Design review: a minibinder against the ATP synthase epsilon chain

The target was the ATP synthase epsilon chain from Bacillota.

Target sequence: MADKSLHLQIIALDRILYDGQITKLTINSTGGELTILPNHMPIVAVIEPAPIYVHEEDGNERIVVIHGGYFNLFDNDLLVVADDAIFAEEIDRAREEEAVKEAEHDINETRGDNLQLARAKVRLQRSLMNLQVADSLSKLK

Starting binder sequence: SRNRPQTPAEKAEEARLRRELDYLMRRLKETLDQAIRVQAAGEDDAYERLREKVRELRALVREHAEAVAALDAVQ

Every structure and binding outcome here is a prediction from a modelled interface, not a measurement.

1. The first variant combined R18A in the binder's helix 1 with A65W in helix 2. Its parent, the starting design, could not be placed reliably on the target, so neither old residue had assignable contacts. Computed against the parent, the pair was negative for binding. The variant's placement was also uncertain, and the effects of losing a charge and adding a bulky ring could not be separated.

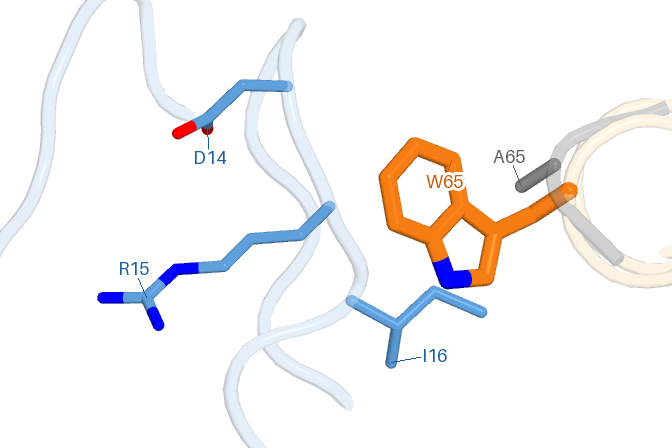
A65W near target D14, R15 and I16, with the parent laid onto the variant's pose, the old side chain gray, the new one orange and target residues blue. In every panel, a dashed line is a polar contact in that particular model; the text follows the consensus of the predictions, so the two can differ.

2. R51A removed a long, positive side chain with no established target partner from helix 2. The R51A form was predicted to grip the target less tightly than the parent. No dependable binding geometry emerged to explain why.

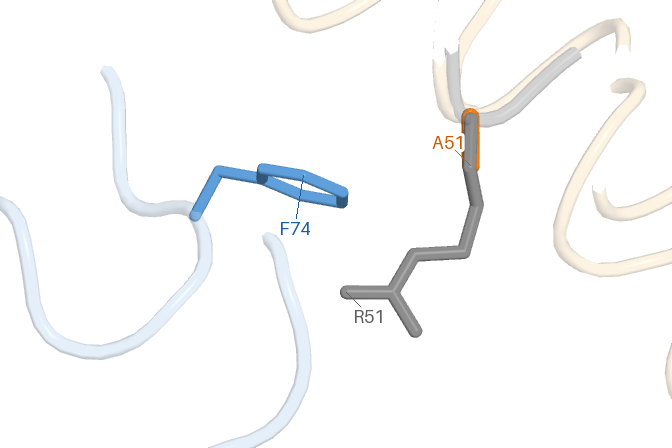
R51A near target F74, with the parent laid onto the variant's pose.

3. E66W exchanged an acid in helix 2, its contacts unknown, for a large aromatic residue. The result was a looser predicted binder than the parent. The complex stayed poorly defined, so the loss could not be traced to any contact.

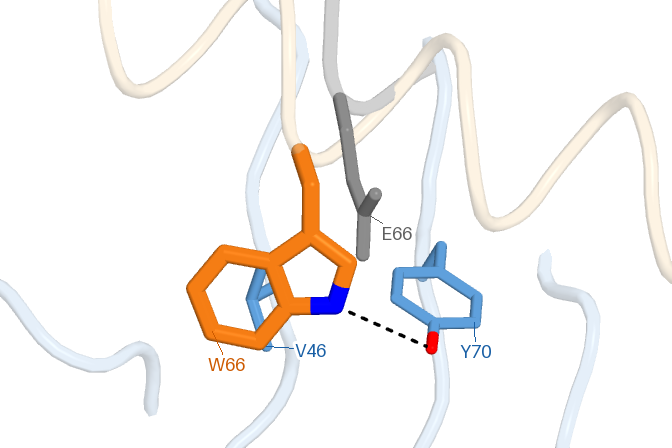
E66W with target V46 and Y70.

4. V54E put a charge in place of a small hydrophobic residue of helix 2 that had no assignable contacts. The modelled interaction with the target suffered. The binder still lacked a settled position, leaving the cause open.

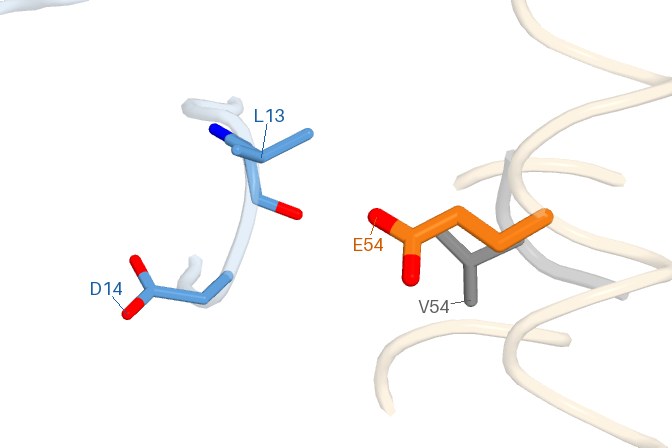
V54E with target L13 and D14.

5. L21E made a similar exchange in helix 1, at a leucine whose partners were likewise unresolved. Relative to the parent, the edit was computed to be negative for binding. Losing hydrophobic surface may have mattered, but there was no trustworthy pose to confirm it.

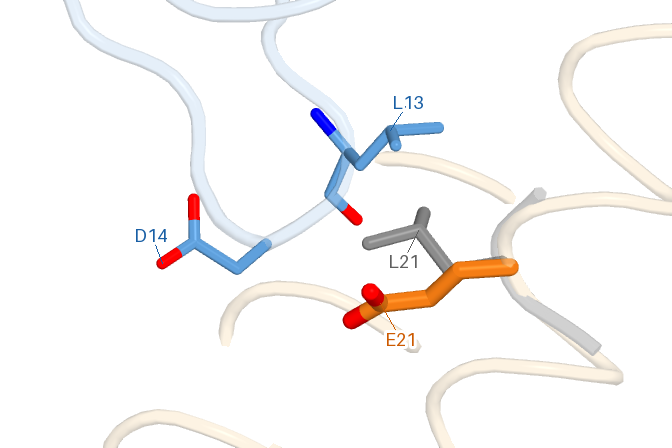
L21E near target L13 and D14, with the parent laid onto the variant's pose.

6. L32Y replaced another helix 1 leucine of undetermined contacts with a larger ring bearing a hydroxyl. This form was expected to hold the target less tightly than the parent. Its placement was too uncertain to suggest a reason.

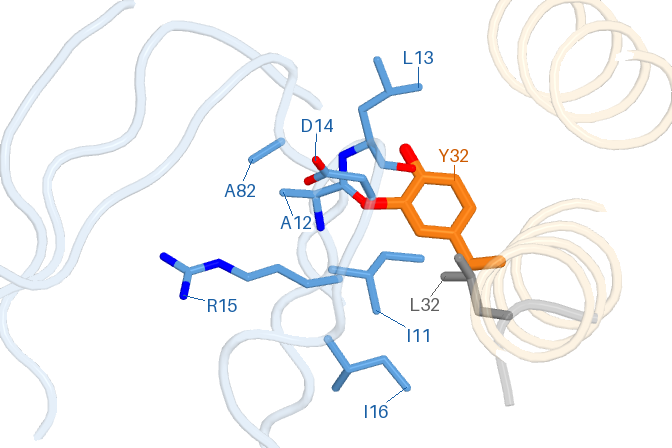
L32Y with target I11 through I16 and A82.

7. R51Y and R62F turned two helix 2 arginines, neither with a defined partner, into aromatic residues. Together they gave a looser predicted binder than the parent. The added rings did not settle the binder on the target, and neither edit could be blamed individually.

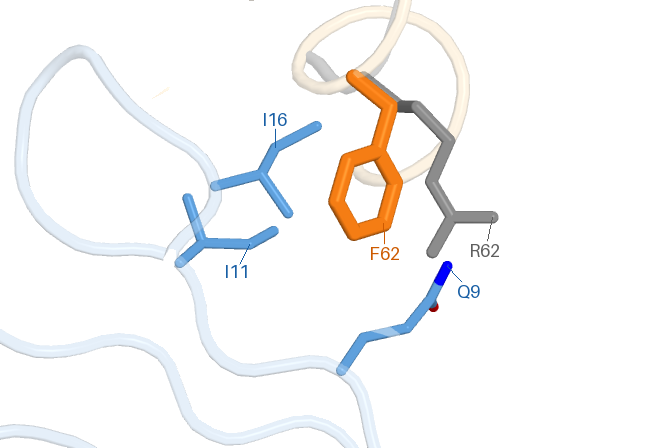
R62F near target Q9, I11 and I16, with the parent laid onto the variant's pose.

8. D33A shortened a helix 1 aspartate, also without assignable contacts, to alanine. The predicted interaction benefited, and this variant became the parent. The binder now took a defined position, with A33 just grazing target I16. So light a contact seemed unlikely to explain the gain alone. Removing a charge beside a hydrophobic target residue may have helped, as may alanine's greater preference for a helix.

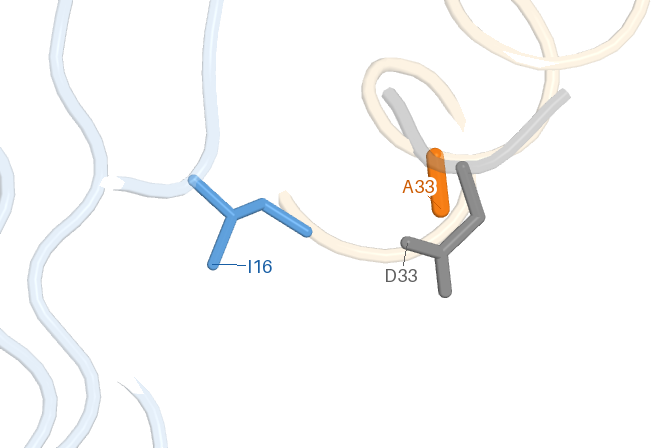
D33A with target I16.

9. V68I added one carbon to a helix 2 valine that rested against target V44. Computed against the new parent, the edit was negative for binding. The binder could no longer be placed with confidence. One inference was that the fit beside target V44 left little room for a larger side chain, even a chemically similar one.

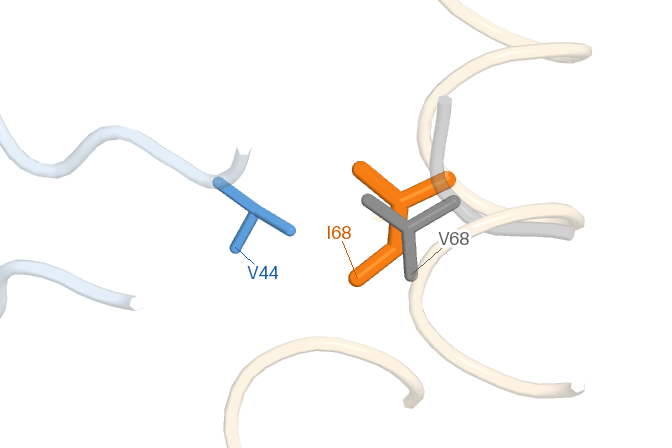
V68I with target V44.

10. R18A in helix 1 was paired with R58Q in helix 2. Binder R18 had only brushed target I43 and V44, while R58 had hydrogen bonded to the backbone of target A12 and A82 and lain against L13. This form was predicted to grip the target far less tightly, and it had no reliable pose. Glutamine, shorter and neutral, might have failed to bridge the two backbone sites, although R18A could also have contributed.

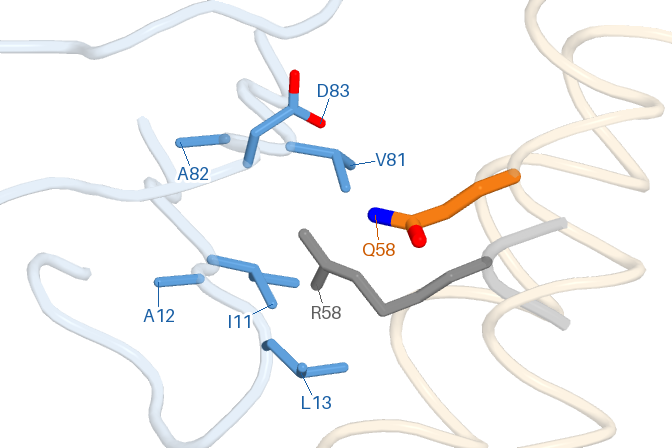
R58Q with target I11, A12, L13, V81, A82 and D83.

11. R58H and A69I were made together in helix 2. Binder R58 had bridged the backbone of target A12 and A82 beside L13, and A69 had scarcely reached target V46. The result was a tighter predicted binder, which became the parent. H58 kept the bond to target A82 and sat against L13, V81 and D83, while I69 met target V44, A45 and Y70. Elsewhere, binder L32 reached target I16, and binder R51 bonded to the backbone of target L13. Fuller coverage of a hydrophobic patch by isoleucine was a plausible cause, but neither edit was isolated.

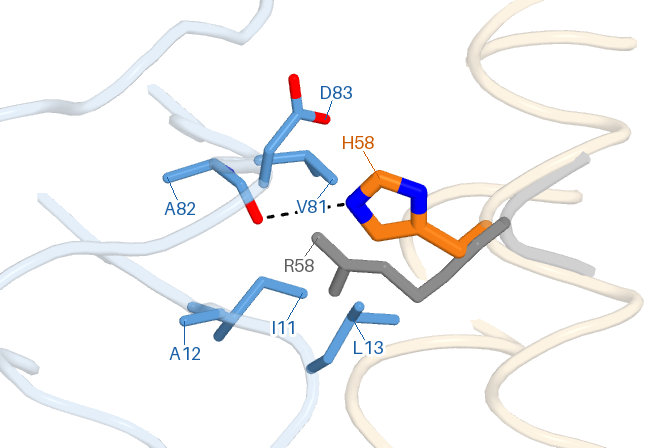
R58H with target I11, A12, L13, V81, A82 and D83.

12. D72Q replaced a helix 2 aspartate that had no lasting target contact with a longer, neutral amide. The modelled interaction benefited greatly, and the edit was carried forward. Q72 lay against target V44 and hydrogen bonded to its backbone. In helix 1, binder R18, L21 and K29 gained contacts with target P42, N72 and I16, respectively. Glutamine can both donate and accept hydrogen bonds, and it probably reached this strand without bringing a charge against the valine. That anchor may have helped seat both helices.

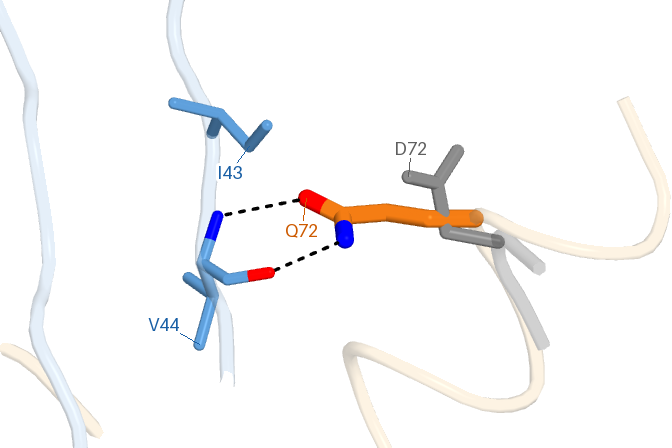
D72Q with target I43 and V44.

13. V54T and E66M both changed helix 2. Binder V54 had lightly touched target L13, and E66 had leaned on target Y70 and hydrogen bonded to it. Computed against the parent, the pair was negative for binding. T54 still grazed target L13, whereas M66 contacted target V46 instead of Y70. Binder L32 gained target I11, but binder L21 and M25 lost target N72 and V81, respectively, and the salt bridge from binder R26 to target D77 disappeared. Methionine's failure to replace the tyrosine hydrogen bond was a likely factor, though V54T could not be excluded.

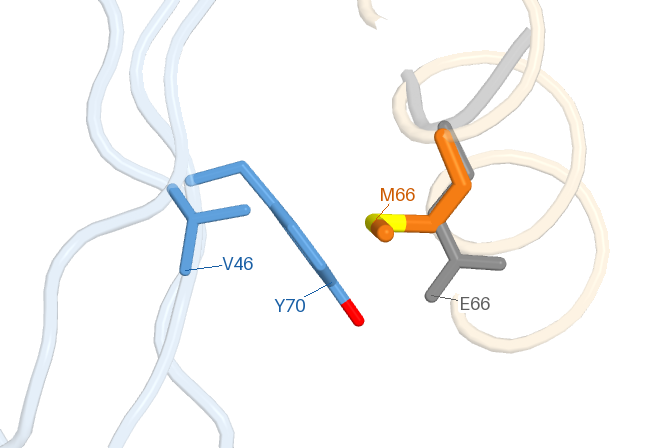
E66M with target V46 and Y70.

14. V68I was tried on the parent that now carried I69 and Q72, where binder V68 still rested on target V44. This form was predicted to hold the target far less tightly. I68 kept that contact, but binder R18 and K29 lost target P42 and I16, and binder R26 lost its salt bridge to target D77. The extra bulk on helix 2 may have shifted the binder enough to loosen helix 1.

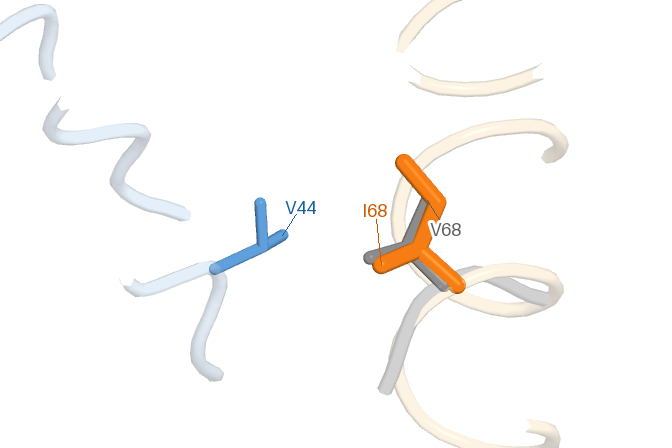
V68I with target V44.

15. R37E reversed a charge in helix 1, and H58R restored arginine in helix 2. Binder R37 had no persistent target partner, while H58 had touched target L13 and D83 and bonded to the backbone of A82. The resulting binder was predicted to be tighter, and both edits were kept. R58 again bonded to the backbone of both target A12 and A82 and lay against L13, while E37 made no stable contact. The regained bond might have helped, as might an indirect effect of the charge reversal, but the credit could not be divided.

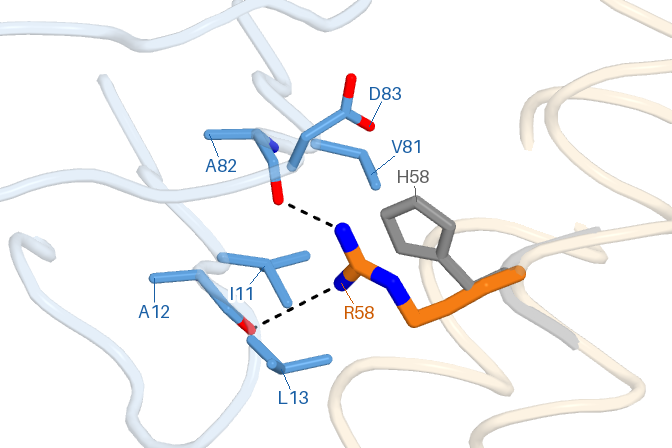
H58R with target I11, A12, L13, V81, A82 and D83.

16. R58H was combined with V68I in helix 2. Binder R58 had engaged target A12, L13 and A82, and V68 had sat against target V44. The predicted interaction suffered greatly. H58 bonded to target A82 but not A12 and touched L13, V81 and D83, while I68 stayed on target V44. Binder R62 gained a salt bridge to target D83, but binder R26 lost target D77 and L79, and binder L28 lost target I11. V68I was the likelier cause, since it had twice weakened predicted binding on its own.

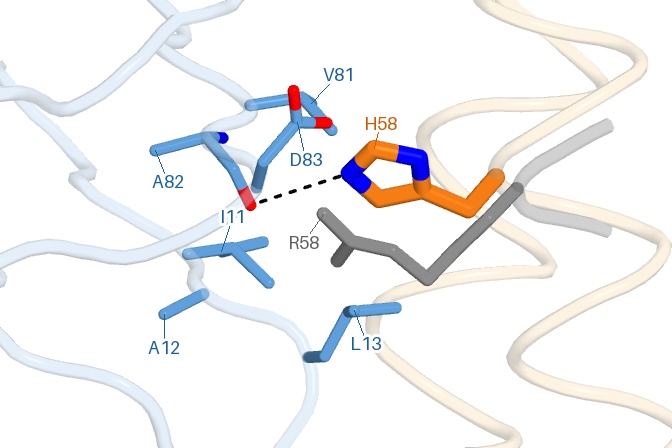
R58H with target I11, A12, L13, V81, A82 and D83.

17. L17G in helix 1 accompanied R58H in helix 2. Binder L17 had no regular target contact, and R58 had held the backbone of target A12 and A82 alongside L13. Computed against the parent, the pair was about flat for binding, and the parent was retained. G17 found no steady partner either. H58 lost the bond to target A12, kept A82 and L13, and both touched and hydrogen bonded to D83. The new bond may have offset the lost one, although an effect of the glycine could have masked a difference.

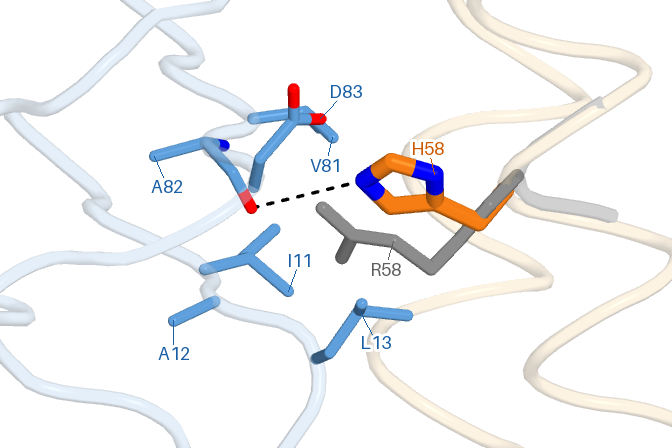
R58H with target I11, A12, L13, V81, A82 and D83.

The best design was variant 15, which was predicted to bind far better than the start and had a confidently modelled interface. It carried D33A, R37E, A69I and D72Q, with position 58 back at its original arginine.

Final binder sequence: SRNRPQTPAEKAEEARLRRELDYLMRRLKETLAQAIEVQAAGEDDAYERLREKVRELRALVREHAEAVIALQAVQ

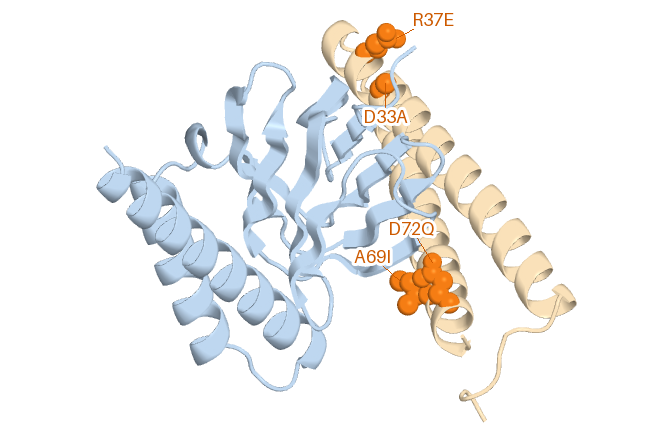
The final complex, with the target pale blue, the binder pale orange and the side chains that differ from the start as orange spheres.

The predictions favored a binder that covered the target's hydrophobic strand residues and hydrogen bonded to nearby backbone. On helix 2, the clearest single gain came from glutamine at 72, which reached the backbone of target V44. Beside it, the favored design had valine at 68 and isoleucine at 69, the latter spanning target V44, A45 and Y70. Binder R62, A65 and E66 also met target Y70, with E66 supplying a hydrogen bond, and binder V61 covered target V81. Binder R51 and R58 held the backbone of target A12, L13 and A82, and histidine appeared to be a workable alternative at 58.

On helix 1, the models favored alanine over aspartate at 33. Hydrophobic binder residues L21, M25 and L28 covered target I11, V44, N72, L79 and V81, with binder R18 on target P42 and binder L32 on target D14 and R15. Positive side chains at binder 26 and 29 paired with target D77 and D19, though these two positions were never varied.

The predictions argued most firmly against isoleucine at binder 68 and against keeping aspartate at 33 or 72. More tentatively, because each came with a second edit, they disfavored glutamine at 58, methionine at 66 and alanine at 18.